# Editing a minibinder against an immunity protein 30 domain

How does a small helical protein hold on to a surface that mixes greasy side chains, acidic groups and exposed backbone? Nonpolar groups need a close fit, while polar groups need partners to replace the water they give up. This is the problem posed by an immunity protein 30 domain-containing protein from Prevotellaceae, here paired with a 65-residue minibinder. All structures and binding outcomes below come from computation, and none has been measured.

Target sequence: MRTVHLERENENQSLIAINKDDEVEDSFCYKLFELGEFDVAKIQELVSYVSLNVLNNNEKNVLKWIIQGVNSCFAYHKDANDYYVIKNYSKKIEDKWGMEWEVVLNAALV

Starting binder: MSELLEKLANSDEPYTPEQKAIAQDAVQRFIERYGDPNGEYDEDAVVAEYRKTMAAIAARLEAAQ

Here is the predicted structure of the unmutated complex.
């Protein structure tokens, strides 16, 4: 039934909150967590969004979950006993996350 | 290590414990990512990472005014 889905889309208009919606299959988190694809354009959009907006409590909770999830994905990728792989992994991407993008996202949790 | 992070958190800077905890968590991940296998790390780099995160927090708080 599409009525419930349309109502959820309105509630999930936040660029942050859509990452926790498992029906949104083109979000940054879905691509990274489910498909093993680190979408650089989408993380840049997320960083820009938090730089321009005041976050509500739900957004801060989801953002914290996003940050923890990304760090877990890098750890799983490096774990020889884990099947999870970031298909486009590079040291440059991981360094940009830890030294730039994560810093901005963490600051948005204040 | 926890002495260094605690000393940074107890500085006279006008930030709440929650704000400082964000920077402490970021520094812990920095040490895990860039420290050597024996858990040794560059204290100057750790201080710099903490200050970078606190500067980002300060910029965020100023923009919210």
């Amino acid at each position: 039934m599409r009525t419930v889905h349309l109502e959820r889309e309105n509630e999930n208009q936040s660029l942050i909150a859509i990452n926790k919606d498992d029906e949104v299959e083109d979000s940054f988190c879905y691509k990274l967590f489910e498909l093993g694809e680190f979408d650089v354009a989408k993380i840049q959009e997320l960083v820009s969004y938090v730089s321009l907006n005041v976050l509500n409590n739900n957004e801060k909770n989801v953002l914290k979950w996003i940050i923890q999830g990304v760090n877990s994905c890098f750890a799983y990728h490096k774990d020889a006993n884990d099947y999870y792989v970031i298909k486009n992994y590079s040291k440059k991407i991981e360094d940009k996350w830890g030294m730039e993008w994560e810093v901005v996202l963490n600051a948005a949790l204040v | 290590m926890s002495e260094l992070l605690e000393k940074l958190a107890n500085s006279d800077e006008p930030y709440t414990p929650e704000q400082k905890a964000i920077a402490q968590d970021a520094v812990q991940r920095f040490i895990e990512r860039y420290g050597d296998p024996n858990g040794e790390y560059d204290e100057d780099a750790v201080v710099a990472e903490y200050r970078k995160t606190m500067a980002a927090i300060a910029a965020r708080l100023e923009a919210a005014q």

The starting binder meets the target with its second and third helices. Each trial edits the running best, which is initially this design, and edited residues always belong to the binder.

## Trial 1: Leucine in place of Arg60

Problem: Can a nonpolar side chain stand in for arginine near the end of helix 3?

Solution: The edit is predicted to weaken binding and is dropped. Arg60 hydrogen-bonds to the backbone of target Val50 and Asn53 while resting against target Ala108 and Val110. The variant cannot be placed reliably, but leucine's side chain has no hydrogen-bond donor, which probably explains the loss.

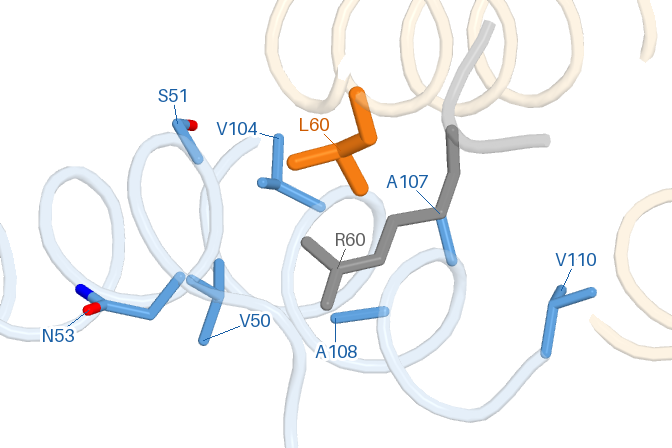
Leucine (orange) in place of Arg60 (gray), with target residues including Val50, Asn53, Ala108 and Val110 in blue. In every panel, a dashed line is a polar contact in that particular model; the description keeps to bonds found in a majority of the models.

## Trial 2: Aspartate in place of Glu49, lysine in place of Arg60, glutamine in place of Leu61

Problem: What happens when helix 3 keeps its charges but trades a leucine for a polar residue?

Solution: This variant is a far poorer predicted binder, so the starting design stays. Glu49 only grazes target Gly98 and Val103, while Leu61 lies against target Val110. The new pose is uncertain. Lysine may not reproduce arginine's backbone hydrogen bonds, and glutamine may suit a valine neighbor poorly.

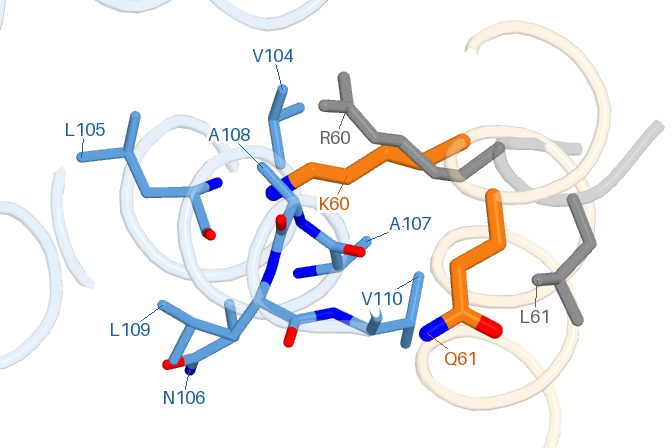
Lysine in place of Arg60 and glutamine in place of Leu61, overlaid on the earlier pose near target Ala107, Ala108 and Val110.

## Trial 3: Phenylalanine in place of Tyr15, glutamate in place of Ala59

Problem: Does it matter if a loop loses a hydroxyl and helix 3 gains an acid?

Solution: The pair is computed to be favorable, and both edits enter the running best. Neither position keeps a consistent contact with the target before or after, so the contacts do not explain the gain.

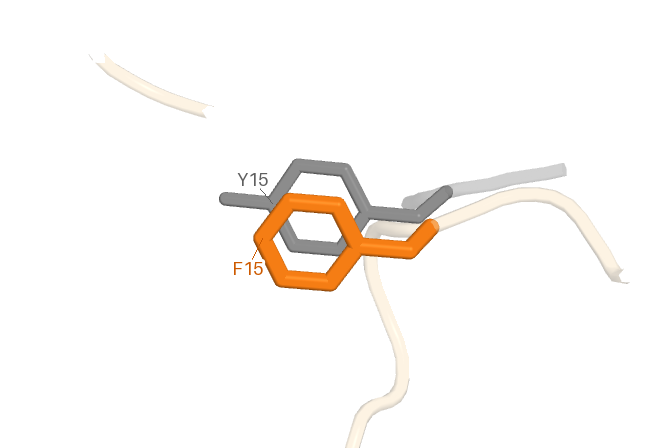
Phenylalanine in place of Tyr15, with no target residue near enough to draw.

## Trial 4: Phenylalanine in place of Tyr34, isoleucine in place of Met54

Problem: What follows from removing a hydroxyl in helix 2 and adding a branched side chain in helix 3?

Solution: The variant underperforms badly in silico and is set aside. Tyr34 hydrogen-bonds to target Asp95 and leans on target Met99, whereas Met54 has no lasting target contact. No dependable pose emerges. Phenylalanine cannot make that hydrogen bond, a plausible cost, though isoleucine could also disturb the binder's own packing.

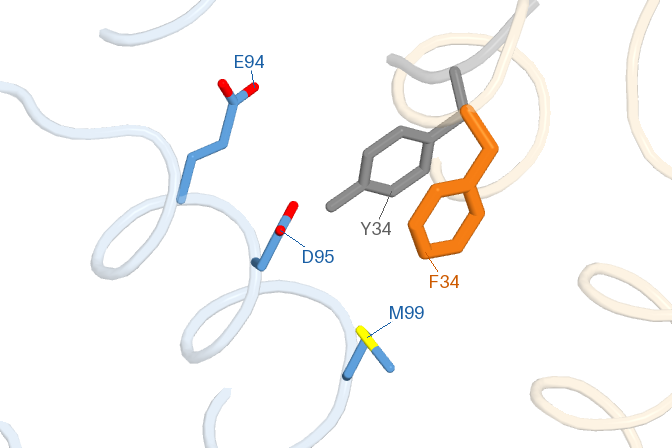
Phenylalanine in place of Tyr34, beside target Glu94, Asp95 and Met99.

## Trial 5: Alanine in place of Arg33, aspartate in place of Glu49, methionine in place of Ile57

Problem: How does the binder fare with two shorter side chains and a more flexible one?

Solution: Together these edits are predicted to be very harmful, and none is kept. Arg33 hydrogen-bonds to target Asn71 and forms salt bridges with target Glu94 and Glu102. Ile57 sits against target Ala107 and Val110. Alanine offers the acids no partner, making it a likely contributor, but the variant's placement is unresolved and the edits cannot be separated.

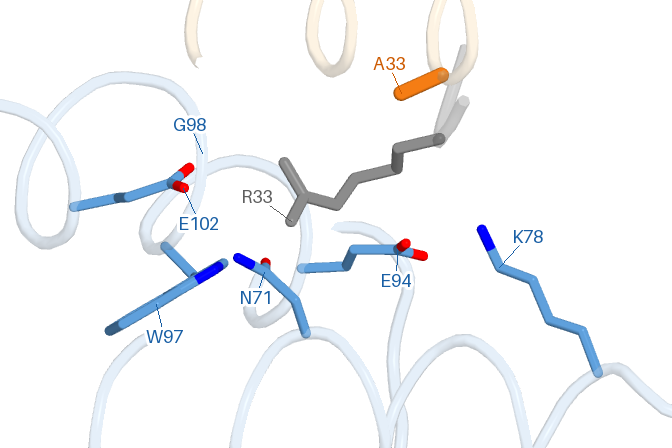
Alanine in place of Arg33, near target Asn71, Glu94 and Glu102.

## Trial 6: Phenylalanine in place of Thr53

Problem: Does an aromatic ring suit the middle of helix 3?

Solution: Predicted binding weakens sharply, so threonine stays. Thr53 only brushes target Val103, and the variant finds no convincing pose. The ring may be too bulky here, since a light contact need not mean there is room to fill.

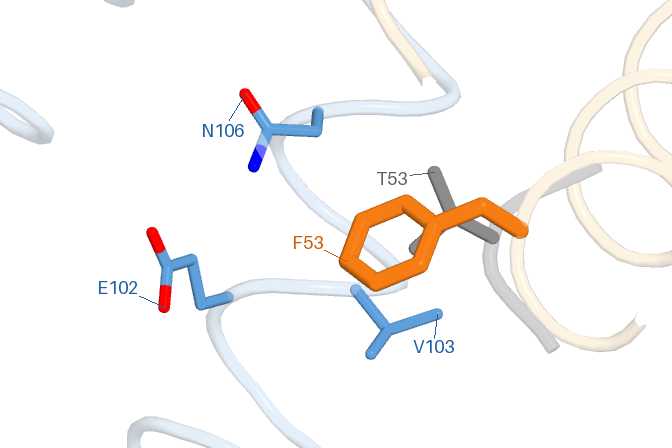
Phenylalanine in place of Thr53, near target Glu102, Val103 and Asn106.

## Trial 7: Arginine in place of Gln19, valine in place of Ile57, glutamate in place of Arg60

Problem: What comes of adding one charge, reversing another and trimming an isoleucine?

Solution: The combination is computed to be strongly unfavorable and is discarded. All three original residues reach target Val110, Gln19 only faintly. The new contacts are unknown, but glutamate cannot donate Arg60's hydrogen bonds to the target backbone, and valine may cover target Ala107 and Val110 less fully.

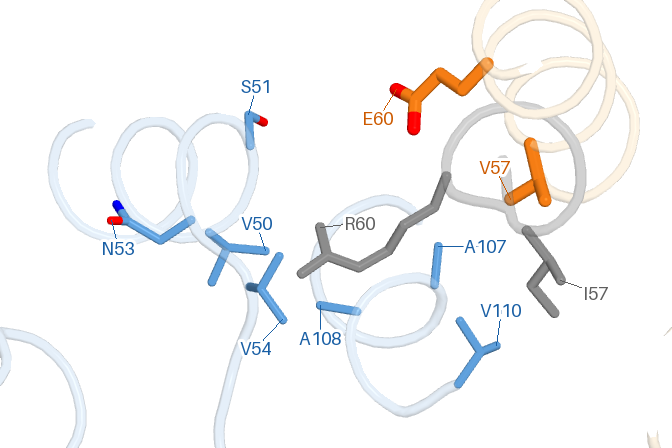
Glutamate in place of Arg60 and valine in place of Ile57, overlaid on the earlier pose near target Val50, Asn53, Ala107 and Val110.

## Trial 8: Valine in place of Ile22, glycine in place of Glu49

Problem: How do smaller residues in helices 2 and 3 affect the design?

Solution: The result is a much poorer predicted binder, leaving the running best unchanged. Ile22 nestles against target Asn106, Leu109 and Val110, while Glu49 skims target Gly98, Met99 and Val103. With no trustworthy pose, the cause is a guess: valine may loosen the fit, and flexible glycine may destabilize helix 3.

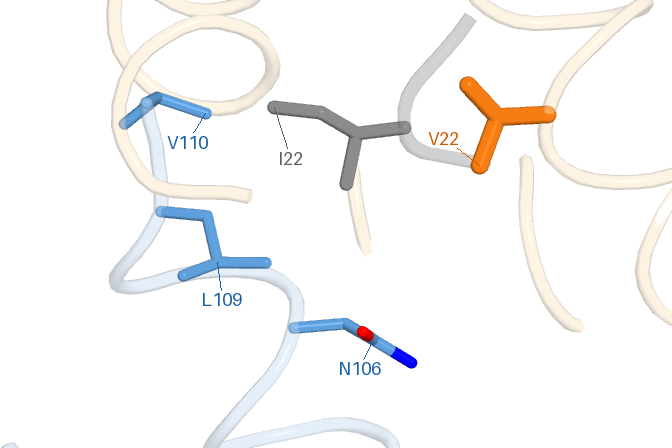
Valine in place of Ile22, overlaid on the earlier pose beside target Asn106, Leu109 and Val110.

## Trial 9: Arginine in place of Gln28, threonine in place of Asp36, tyrosine in place of Glu49

Problem: What happens when two acids become neutral and helix 2 gains a positive charge?

Solution: This variant far outperforms the running best in silico, and all three edits are carried forward. Where Glu49 made only glancing contact, Tyr49 hydrogen-bonds to the backbone of target Gly98 and lies across target Gly98, Met99 and Val103. Binder Arg60 also gains contact with target Ala107.

Glycine has no side chain, so it can leave room for a flat ring to approach the backbone. Binder positions 28 and 36 have no persistent target contact in either design. Tyrosine is therefore the likeliest contributor, although this trial does not isolate it.

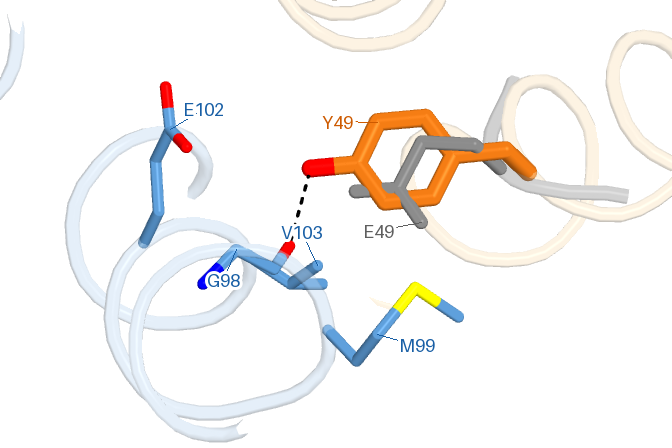
Tyrosine in place of Glu49, with target Gly98, Met99, Glu102 and Val103.

## Trial 10: Proline in place of Arg29, glycine in place of Arg33, phenylalanine in place of Leu61

Problem: Can helix 2 exchange two arginines while helix 3 takes on a ring?

Solution: The edits are predicted to weaken binding greatly and are dropped. Arg29 touches target Asn71, Arg33 pairs with target Glu94 and Glu102, and Leu61 meets target Val110. The variant has no well-defined pose. Glycine removes the charge behind those salt bridges, and both it and proline tend to disrupt helices, so the fold may suffer too.

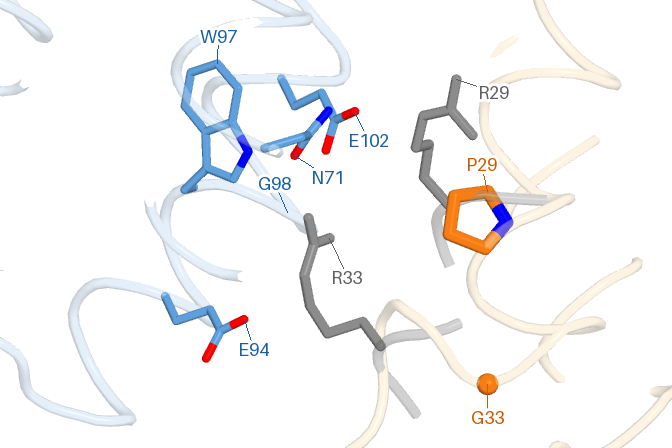
Glycine in place of Arg33 and proline in place of Arg29, overlaid on the earlier pose near target Asn71, Glu94 and Glu102.

## Trial 11: Phenylalanine in place of Tyr34, tryptophan in place of Tyr49, leucine in place of Lys52

Problem: Does a more hydrophobic set of side chains suit this target?

Solution: This set is computed to be highly unfavorable and is not adopted. Each original residue makes a hydrogen bond: Tyr34 to target Asp95, Tyr49 to the backbone of target Gly98, and Lys52 to that of target Met99. The new arrangement is unclear, but phenylalanine and leucine lack side-chain donors and may leave target oxygens unpartnered.

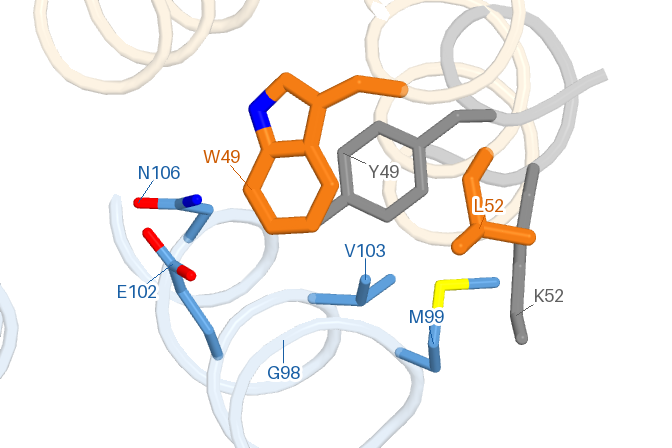
Tryptophan in place of Tyr49 and leucine in place of Lys52, near target Gly98, Met99 and Val103.

## Trial 12: Tryptophan in place of Tyr49

Problem: What does the larger ring do on its own?

Solution: It underperforms tyrosine by a wide margin in silico, so Tyr49 stays. Tryptophan keeps a hydrogen bond to the backbone of target Gly98 and still covers target Met99 and Val103, but its packing shifts from target Gly98 to Glu102. Binder Arg60 also loses contact with target Ala107. The site seems to care about ring shape as well as hydrogen bonding.

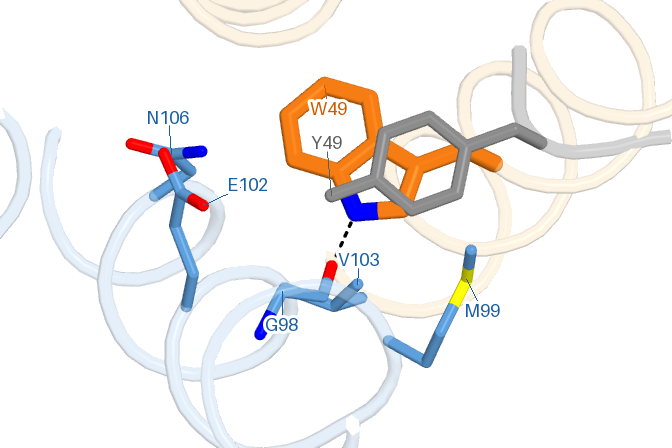
Tryptophan in place of Tyr49, with target Gly98, Met99, Glu102 and Val103.

## Trial 13: Proline in place of Tyr41, lysine in place of Ala56

Problem: What is the effect of a stiffer loop and a longer side chain in helix 3?

Solution: The pair is predicted to be very harmful and is left behind. Ala56 lightly touches target Val103 and Ala107, while Lys56 presses against both and target Val104. Binder position 41 has no stable target contact either way. Elsewhere, binder Tyr34 loses its packing against target Asp95, as does binder Arg60 against target Ala107. Lysine may nudge the helices out of position, or proline may distort the loop.

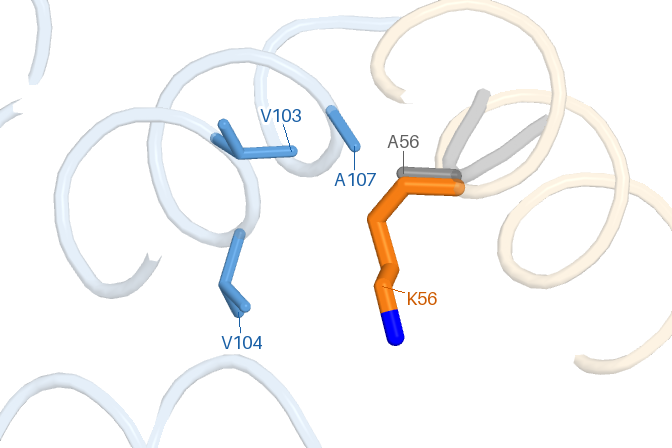
Lysine in place of Ala56, beside target Val103, Val104 and Ala107.

## Trial 14: Asparagine in place of Arg29

Problem: How does a short, neutral amide compare with arginine in helix 2?

Solution: The edit is predicted to strengthen binding and joins the running best. Both side chains rest against target Asn71, and binder Tyr34 loses packing against target Asp95 while keeping its hydrogen bond. These contacts give no clear reason for the gain, though a shorter side chain may sacrifice less freedom of motion in the complex.

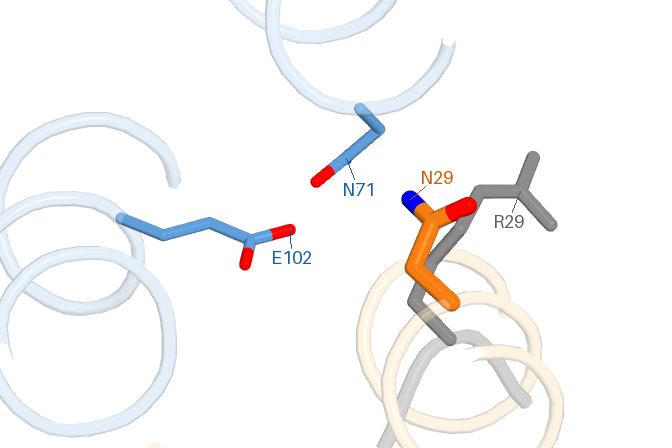
Asparagine in place of Arg29, near target Asn71 and Glu102.

## Trial 15: Valine in place of Ile22, lysine in place of Arg33, histidine in place of Tyr49

Problem: Can smaller chemical relatives do the same jobs?

Solution: They make a far poorer predicted binder and are not kept. Val22 holds on to target Asn106 and Val110 but loses Leu109. Lys33 retains the bonds to target Asn71 and Glu102 but not the salt bridge to Glu94. His49 merely grazes target Gly98 and Val103, without tyrosine's hydrogen bond.

Binder Gln19 gains contact with target Val110, but binder Arg60 and Leu61 lose it, and binder Asn29 parts from target Asn71. Reduced reach may be the common cause.

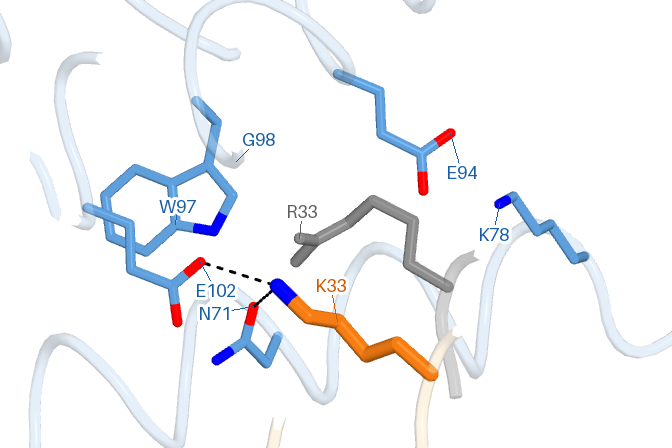
Lysine in place of Arg33, near target Asn71, Glu94 and Glu102.

## Trial 16: Phenylalanine in place of Tyr34, tryptophan in place of Thr53

Problem: What happens when two hydroxyl-bearing residues give way to greasier aromatics?

Solution: The variant underperforms severely in silico, and the running best stands. Tyr34 hydrogen-bonds to target Asp95, and Thr53 sits just within reach of target Val103. No reliable complex is modelled. The result fits both earlier suspicions, that position 34 needs its hydroxyl and position 53 has little room, without separating them.

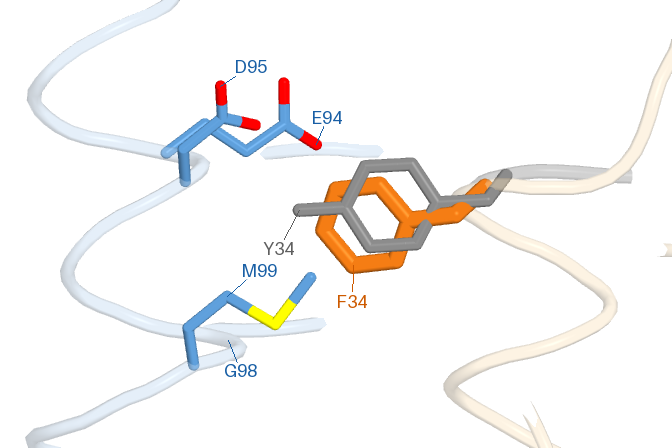
Phenylalanine in place of Tyr34, with target Glu94, Asp95, Gly98 and Met99.

## Trial 17: Arginine in place of Ile22, leucine in place of Arg33, tyrosine in place of Lys52

Problem: Does it matter where the binder carries its positive charge?

Solution: This rearrangement is computed to be strongly unfavorable and is discarded. Ile22 faces a largely nonpolar target patch, Arg33 engages target Glu94 and Glu102, and Lys52 bonds to the backbone of target Met99. The variant's pose is in doubt, but in the old orientation it would put a charge beside greasy groups and a greasy group beside acids, both probably costly.

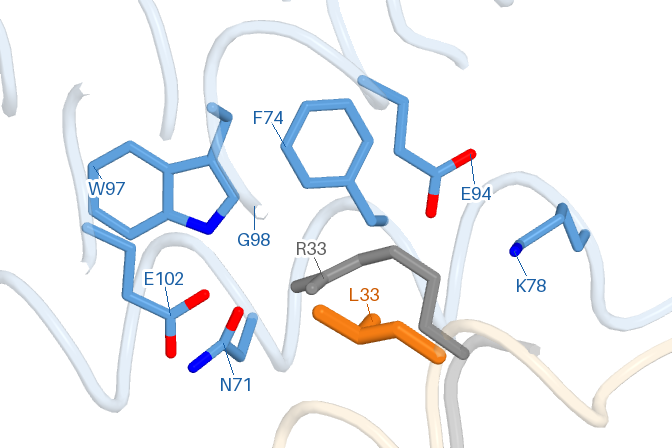
Leucine in place of Arg33, overlaid on the earlier pose near target Asn71, Glu94 and Glu102.

## Trial 18: Tyrosine in place of Ile22, valine in place of Lys52

Problem: How does a ring in helix 2 combine with a short, branched residue in helix 3?

Solution: Predicted binding falls steeply, and neither edit is retained. Ile22 fits against target Asn106, Leu109 and Val110, while Lys52 runs along target Met99 and Val103 and donates a backbone hydrogen bond. The new contacts cannot be assigned. Tyrosine may crowd its site, and valine has neither lysine's length nor its amine.

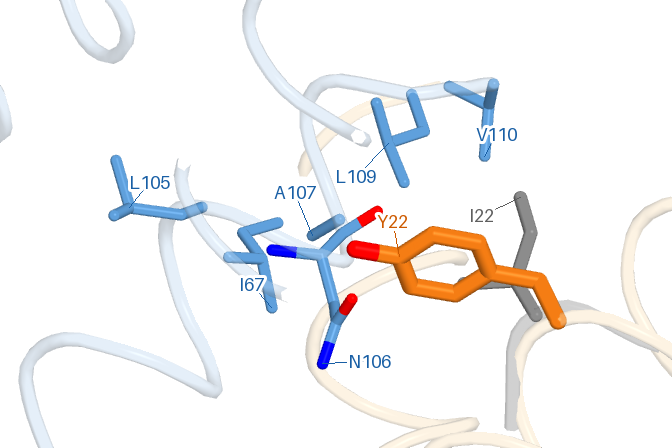
Tyrosine in place of Ile22, overlaid on the earlier pose near target Asn106, Leu109 and Val110.

## What this target wants from a binder

The best design overall comes from trial 14 and is a far better predicted binder than the start. It carries phenylalanine in place of Tyr15, arginine in place of Gln28, asparagine in place of Arg29, threonine in place of Asp36, tyrosine in place of Glu49 and glutamate in place of Ala59. Its interface is modelled with confidence.

Final binder: MSELLEKLANSDEPFTPEQKAIAQDAVRNFIERYGTPNGEYDEDAVVAYYRKTMAAIAERLEAAQ

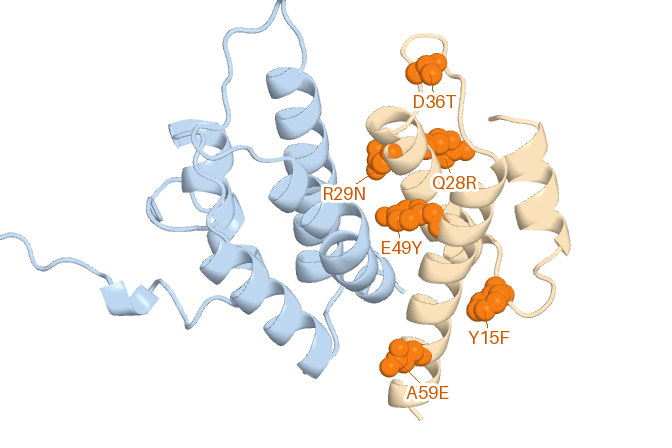
The final complex, with the target pale blue, the binder pale orange and side chains that differ from the start as orange spheres.

For the target's acidic patch, the predictions favor hydrogen-bond donors with reach: binder Arg33 for target Asn71, Glu94 and Glu102, and binder Tyr34 for target Asp95. Nearby, they prefer asparagine to arginine at binder position 29, while binder Phe30 rests against target Met99.

They also favor side chains that bond to the target's backbone while covering its nonpolar surface. Binder Tyr49 does this at target Gly98, binder Lys52 at target Met99, and binder Arg60 at target Val50 and Asn53. Around target Val110, the aliphatic binder residues Ile22, Ile57 and Leu61 complete the interface.

The clearest things to avoid come from single edits: leucine at binder position 60, phenylalanine at 53 and tryptophan at 49. Combined edits argue more tentatively against removing the other donors, shortening the isoleucines, or putting glycine or proline in the helices. On this surface, the predictions favor matched shape and hydrogen bonding over added bulk or greasiness.